Q: What surface does this nanobody cover on its target, an addiction module component from Oxalobacteraceae?

The target sequence is: MNSRLQKQATALAALSIEDRSRLERLAALVDMAPEDLWPEVWQYGFDDVEDSIQAELDGIEDIKAGRTIPHEQVMEQALQILEAHVENRRKAG

The starting nanobody is: QLQLVESGGGLVQAGGSMRLSCAASRNFIINTMGWHRQAPGKQRELVAKIRAGSTDYADSVKGRFTISRDNTKNTVYLQMNSLKVEDTAVYYCAAYSLITKEIYWGQGTQVTVSS

A: It covers a mostly helical surface where acidic side chains lie among hydrophobic ones. The binder's CDR1 loop rests against target Tyr44 and the stretch from Asp48 to Glu56. CDR2 meets target Arg4, Asp36, Pro39 and Glu40, while CDR3 reaches Val30, Met32 and the region around Glu56. Numbering is sequential along each chain rather than by an antibody scheme. Every structure, gain and loss here is computed, not measured.

Q: Taking the best design so far as the baseline, what does R51S in CDR2 do?

A: It underperforms in silico. Binder Arg51 lies against target Glu40, forms a salt bridge with it and hydrogen-bonds to the backbone of Asp36. The variant cannot be placed reliably, but a short, neutral serine probably loses these links.

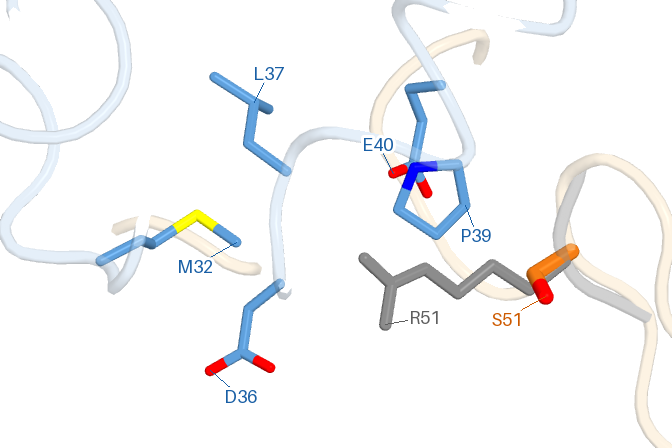
R51S overlaid on the baseline pose, with the old side chain gray, the new one orange and target residues, including Asp36 and Glu40, blue. Throughout, dashed lines are the polar contacts of just the one model drawn; some don't hold up in repeat predictions, and the text doesn't count them.

Q: What about I29F in CDR1 with A52G in CDR2?

A: The pair is computed to be unfavorable. Binder Ile29 nestles against target Tyr44, Asp48 and Ser52, and binder Ala52 against Pro39 and Glu40. Phenylalanine may crowd one site while glycine underfills the other, though the new contacts are uncertain.

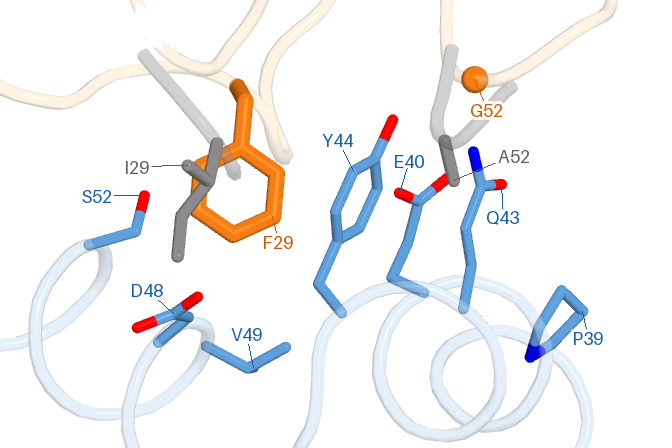
I29F and A52G near target Pro39, Glu40, Tyr44, Asp48 and Ser52.

Q: How does A52V fare?

A: It is predicted to destabilize the complex. Binder Ala52 also hydrogen-bonds through its backbone to target Arg4. No dependable structure emerges, but a branched valine might push that backbone out of position.

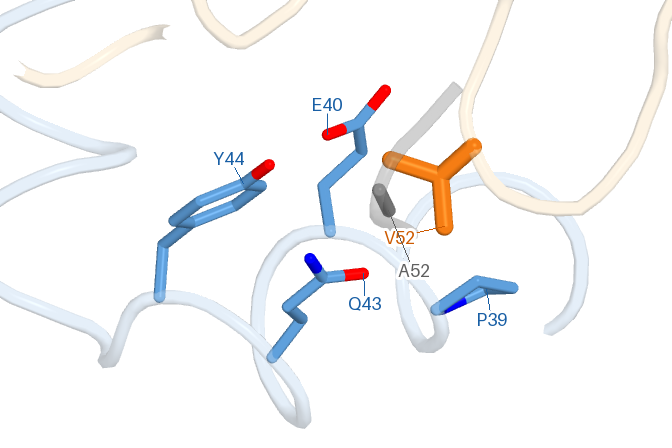
A52V beside target Pro39, Glu40, Gln43 and Tyr44.

Q: And K101S, in CDR3?

A: This step underperforms in silico. Binder Lys101 only grazes target Val30, and the serine's placement is unclear, so the contacts do not explain the result.

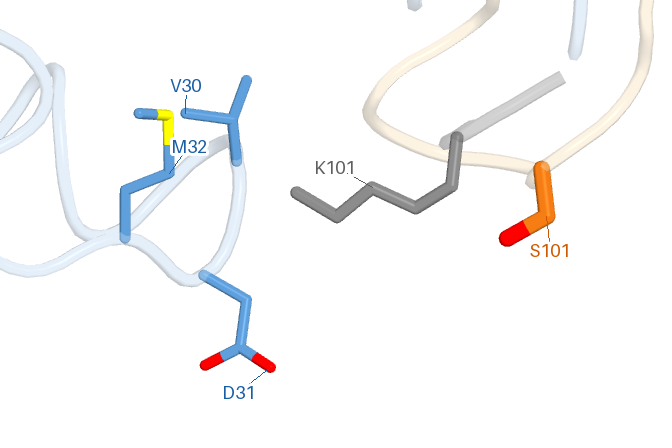
K101S near target Val30, Asp31 and Met32.

Q: What happens with I30L in CDR1 plus R51G?

A: The combination is computed to be strongly unfavorable. Binder Ile30 sits against target Ser52, Ile53 and Glu56. Leucine keeps its hydrophobic character, whereas glycine removes the whole side chain that pairs with target Glu40. That loss is a plausible cause, but the binding geometry is unresolved and neither mutation is isolated.

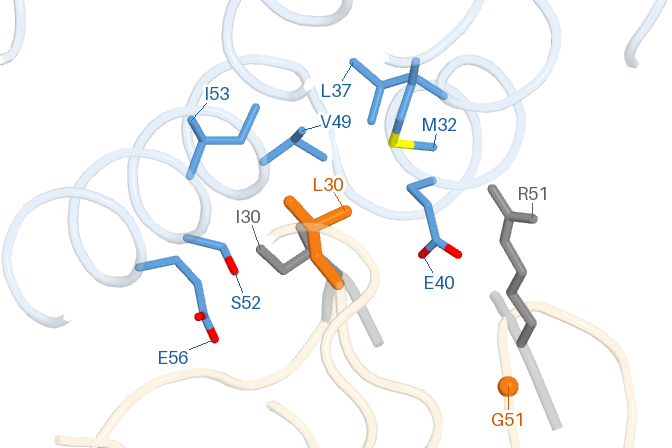
I30L and R51G with target Glu40, Ser52, Ile53 and Glu56.

Q: How does R51T compare with the baseline?

A: It underperforms in silico. Threonine can form hydrogen bonds, but it has neither arginine's reach toward target Asp36 nor a charge to offer Glu40. This is a chemical inference, since its own contacts are uncertain.

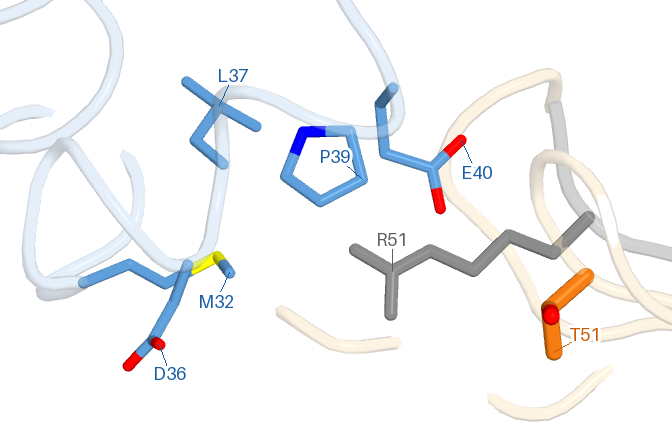
R51T near target Asp36, Leu37 and Glu40.

Q: And R51L?

A: Leucine is predicted to destabilize the complex. It could mimic the hydrocarbon stem of arginine, but not the charged tip that engages target Asp36 and Glu40. Although its placement is unsettled, the result suggests that hydrophobic bulk is not enough here.

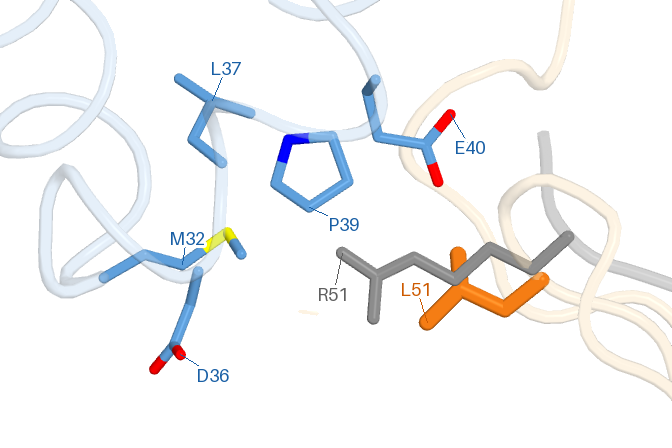
R51L near target Met32, Asp36, Leu37 and Glu40.

Q: What does A52L do?

A: It is computed to be unfavorable. The space by target Pro39 and Glu40 accommodates alanine's methyl group and may be too tight for leucine, though there is no trustworthy structure to show a clash.

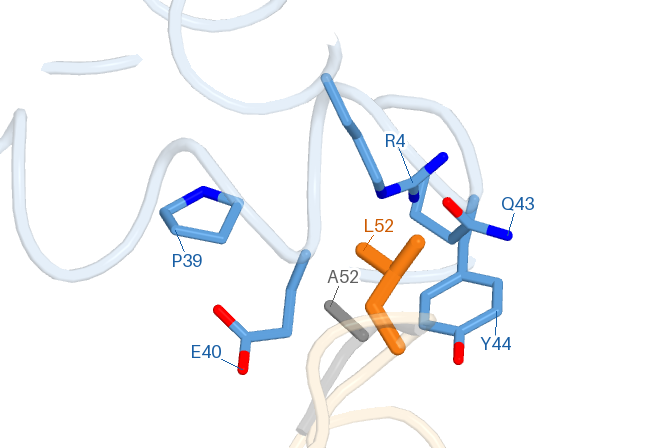
A52L overlaid on the baseline pose, with target Arg4, Pro39 and Glu40.

Q: What about I30F together with L98F in CDR3?

A: This variant underperforms in silico. Binder Ile30 contacts the target helix around Ile53, and binder Leu98 leans on target Met32. Rigid aromatic rings may fit these spots less well, but their positions are uncertain and either could be responsible.

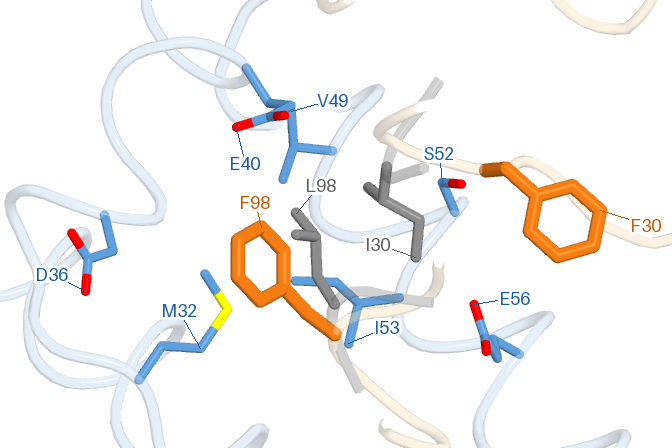
I30F and L98F overlaid on the baseline pose, with target Met32, Ser52, Ile53 and Glu56.

Q: How does A52G do by itself?

A: It is predicted to destabilize the complex. Glycine removes the methyl that meets target Pro39 and Glu40, and it may loosen the backbone that bonds to Arg4. The new arrangement is unclear, but this mutation could account for the earlier loss alongside I29F.

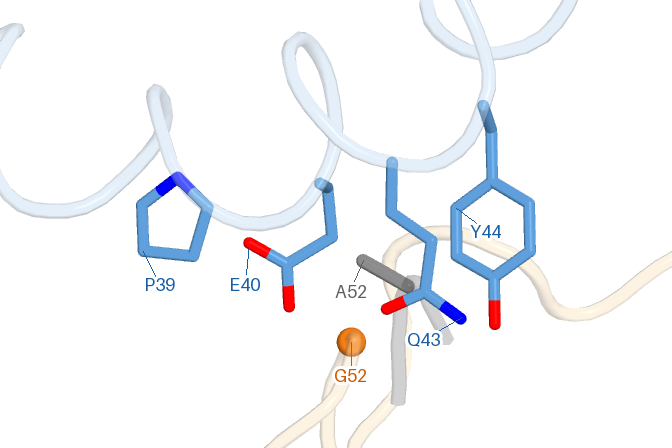
A52G beside target Pro39, Glu40, Gln43 and Tyr44.

Q: And A52G combined with L98F?

A: That pair underperforms by a wide margin in silico, and its orientation on the target is undetermined. The loss is larger than with A52G alone, suggesting that replacing the leucine next to target Met32 adds a cost, at least in this background.

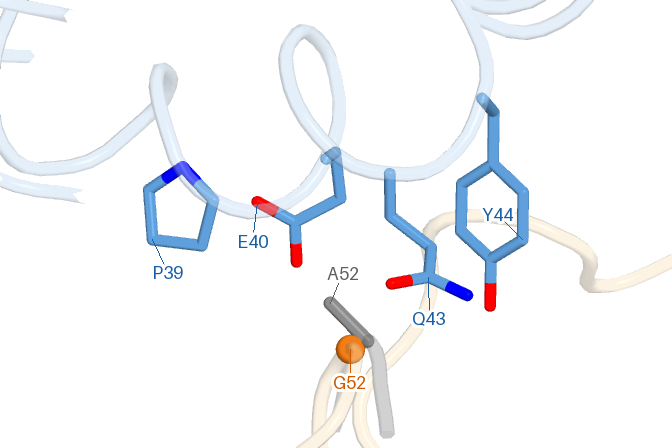
A52G overlaid on the baseline pose, near target Pro39 and Glu40.

Q: What is the outcome of R51K?

A: It is computed to be unfavorable. Lysine keeps the positive charge but lacks arginine's broad guanidinium group, which may be needed to engage target Glu40 and the Asp36 backbone at once. Where the lysine settles remains uncertain.

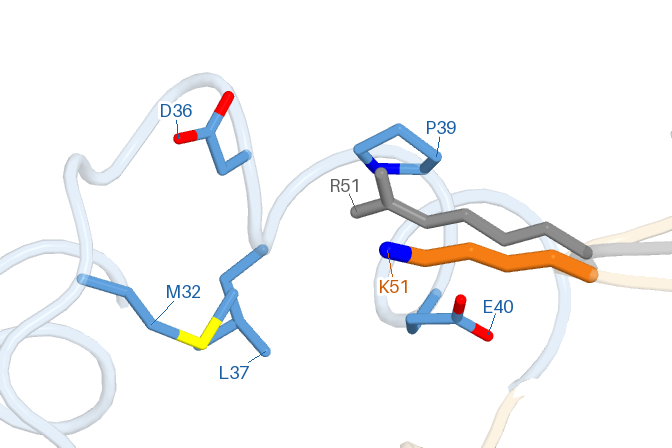
R51K near target Asp36, Pro39 and Glu40.

Q: How about I30L with S54E in CDR2?

A: This step outperforms the starting design in silico, and both mutations enter the baseline. Binder Ser54 only brushes target Arg4, whereas Glu54 forms a salt bridge with it, hydrogen-bonds to Asn2 and rests against Leu5. Binder Leu30 keeps contact with target Ser52 and Ile53 but not Glu56.

The binder also shifts, bringing its Leu98 against target Glu40. Its Asn27 and Ser97 lose hydrogen bonds to target Ser52 and Glu56, respectively, and its Ile99 leaves target Ile53. The new charge pair plausibly drives the gain, although no variant tests S54E alone.

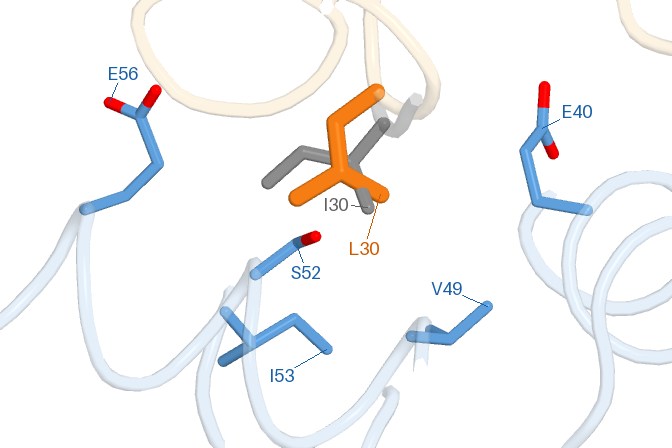
I30L with target Val49, Ser52, Ile53 and Glu56.

Q: What does N31Y in CDR1 do?

A: It is predicted to stabilize the complex and is carried forward into the baseline. Binder Asn31 has no consistent partner, while Tyr31 lies against target Glu56 and hydrogen-bonds to it. The longer side chain seems to span a gap, offering both a ring surface and a hydroxyl. Binder Asn27 regains its bond to target Ser52, while binder framework residue Arg69 loses one to Tyr44.

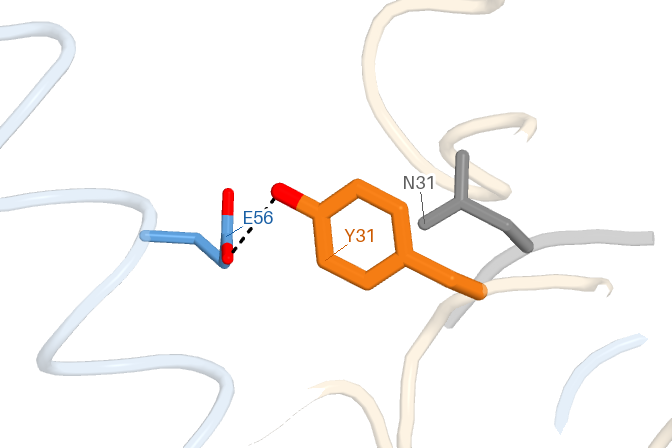
N31Y beside target Glu56.

Q: What happens with Y31K and E54L?

A: Together they are computed to be strongly unfavorable. Binder Lys31 replaces tyrosine's contacts with a salt bridge to target Glu56, but Leu54 keeps no lasting hold on target Asn2, Arg4 or Leu5. The binder moves: its Ala52 loses the Arg4 bond and a contact with Gln43, and at target Glu56 its Arg26 loses a salt bridge as its Ser97 gains a hydrogen bond. Releasing the target's N-terminal region may be the main cost, but the two mutations are not separated.

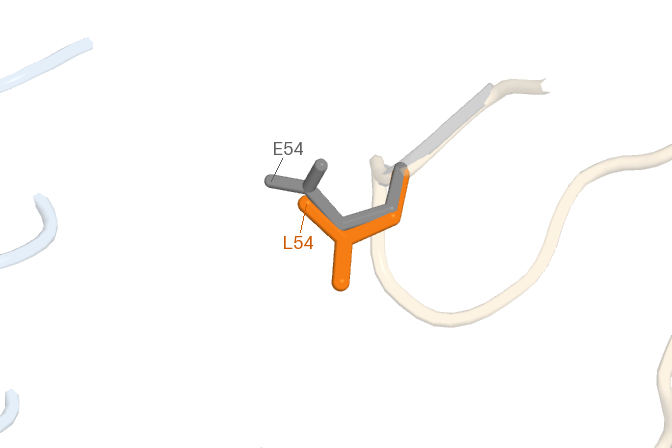
E54L, with the baseline binder overlaid on the variant's pose.

Q: How does A52H fare?

A: It is predicted to destabilize the complex greatly. Histidine keeps the backbone bond to target Arg4, adds another hydrogen bond to it, stays against Pro39 and Gln43, and trades Glu40 for Tyr44. However, the binder repositions, so its Arg51 no longer lies snugly against target Glu40 and its Glu54 loses Asn2 and Leu5. The larger ring appears to gain contacts at its neighbors' expense.

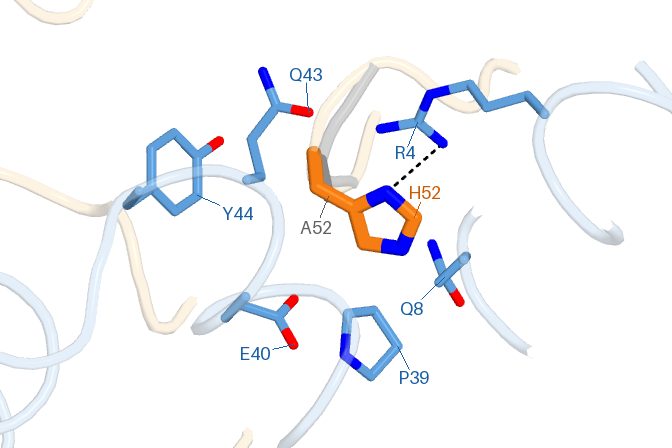
A52H near target Arg4, Pro39, Glu40 and Tyr44, with the baseline binder overlaid on the variant's pose.

Q: And I29F with L98N?

A: This variant underperforms badly in silico. In the baseline, binder Ile29 fits against target Tyr44, Asp48, Val49 and Ser52, and binder Leu98 against Glu40. A ring could overfill the first site, and polar asparagine could weaken packing at the second. Without a reliable structure, both remain guesses.

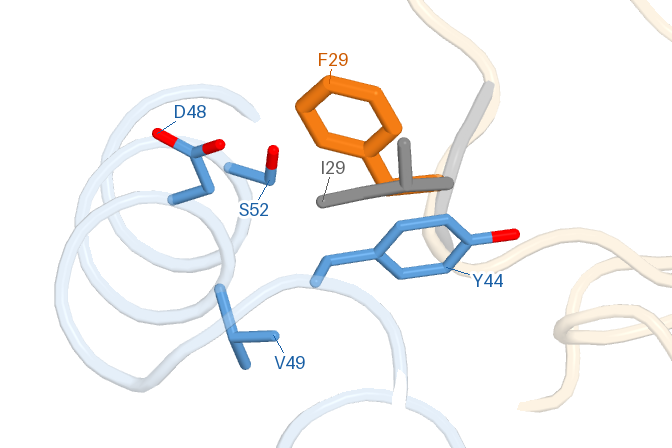
I29F overlaid on the baseline pose, with target Tyr44, Asp48, Val49 and Ser52.

Q: What about L30R with L98F?

A: The pair is computed to be highly unfavorable. Arginine puts a long, charged side chain where binder Leu30 meets target Ser52 and Ile53, and phenylalanine adds bulk by target Glu40. Either might disrupt the fit, but the new contacts cannot be assigned.

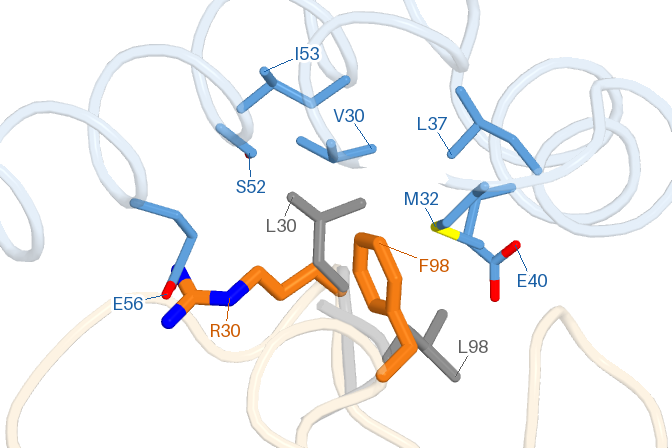
L30R and L98F overlaid on the baseline pose, with target Glu40, Ser52 and Ile53.

Q: Which design ranks highest overall?

A: The one carrying I30L, N31Y and S54E. It far outperforms the start in silico, and its interface is predicted with confidence.

Its sequence is: QLQLVESGGGLVQAGGSMRLSCAASRNFILYTMGWHRQAPGKQRELVAKIRAGETDYADSVKGRFTISRDNTKNTVYLQMNSLKVEDTAVYYCAAYSLITKEIYWGQGTQVTVSS

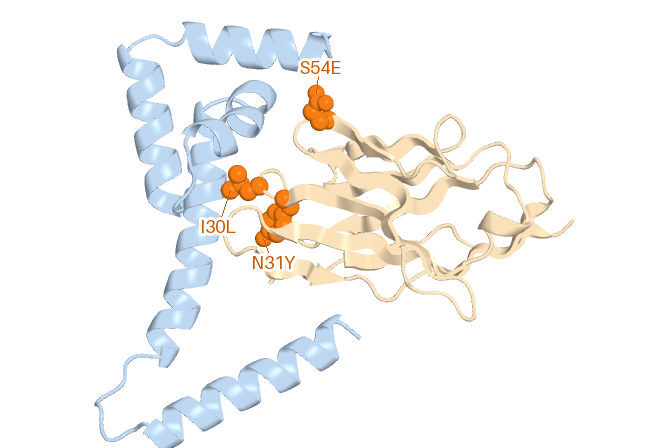
The whole final complex, with the target pale blue, the binder pale orange and the side chains from I30L, N31Y and S54E as orange spheres.

Q: What does this target want from a binder?

A: In CDR2, the predictions favor Arg51 facing target Glu40 and the Asp36 backbone, where even lysine falls short. They favor alanine at binder position 52, small enough to sit against target Pro39 and Glu40 while its backbone bonds to Arg4. Glutamate at binder position 54 appears to suit target Asn2, Arg4 and Leu5, though that evidence comes from paired mutations.

In CDR1, they favor Tyr31 against target Glu56, with binder Arg26 and Asn27 adding polar links to Glu56 and Ser52. Aliphatic side chains supply much of the packing: binder Ile29 and Leu30 along target Tyr44 to Ile53, and CDR3 Leu98 and Ile99 against target Glu40, Val30 and Glu56.

The predictions argue against replacing binder Arg51, making Ala52 smaller or larger, or changing Lys101 to serine. Phenylalanine at binder position 29, 30 or 98, arginine at 30 and asparagine at 98 also call for caution, although each appears only alongside another mutation.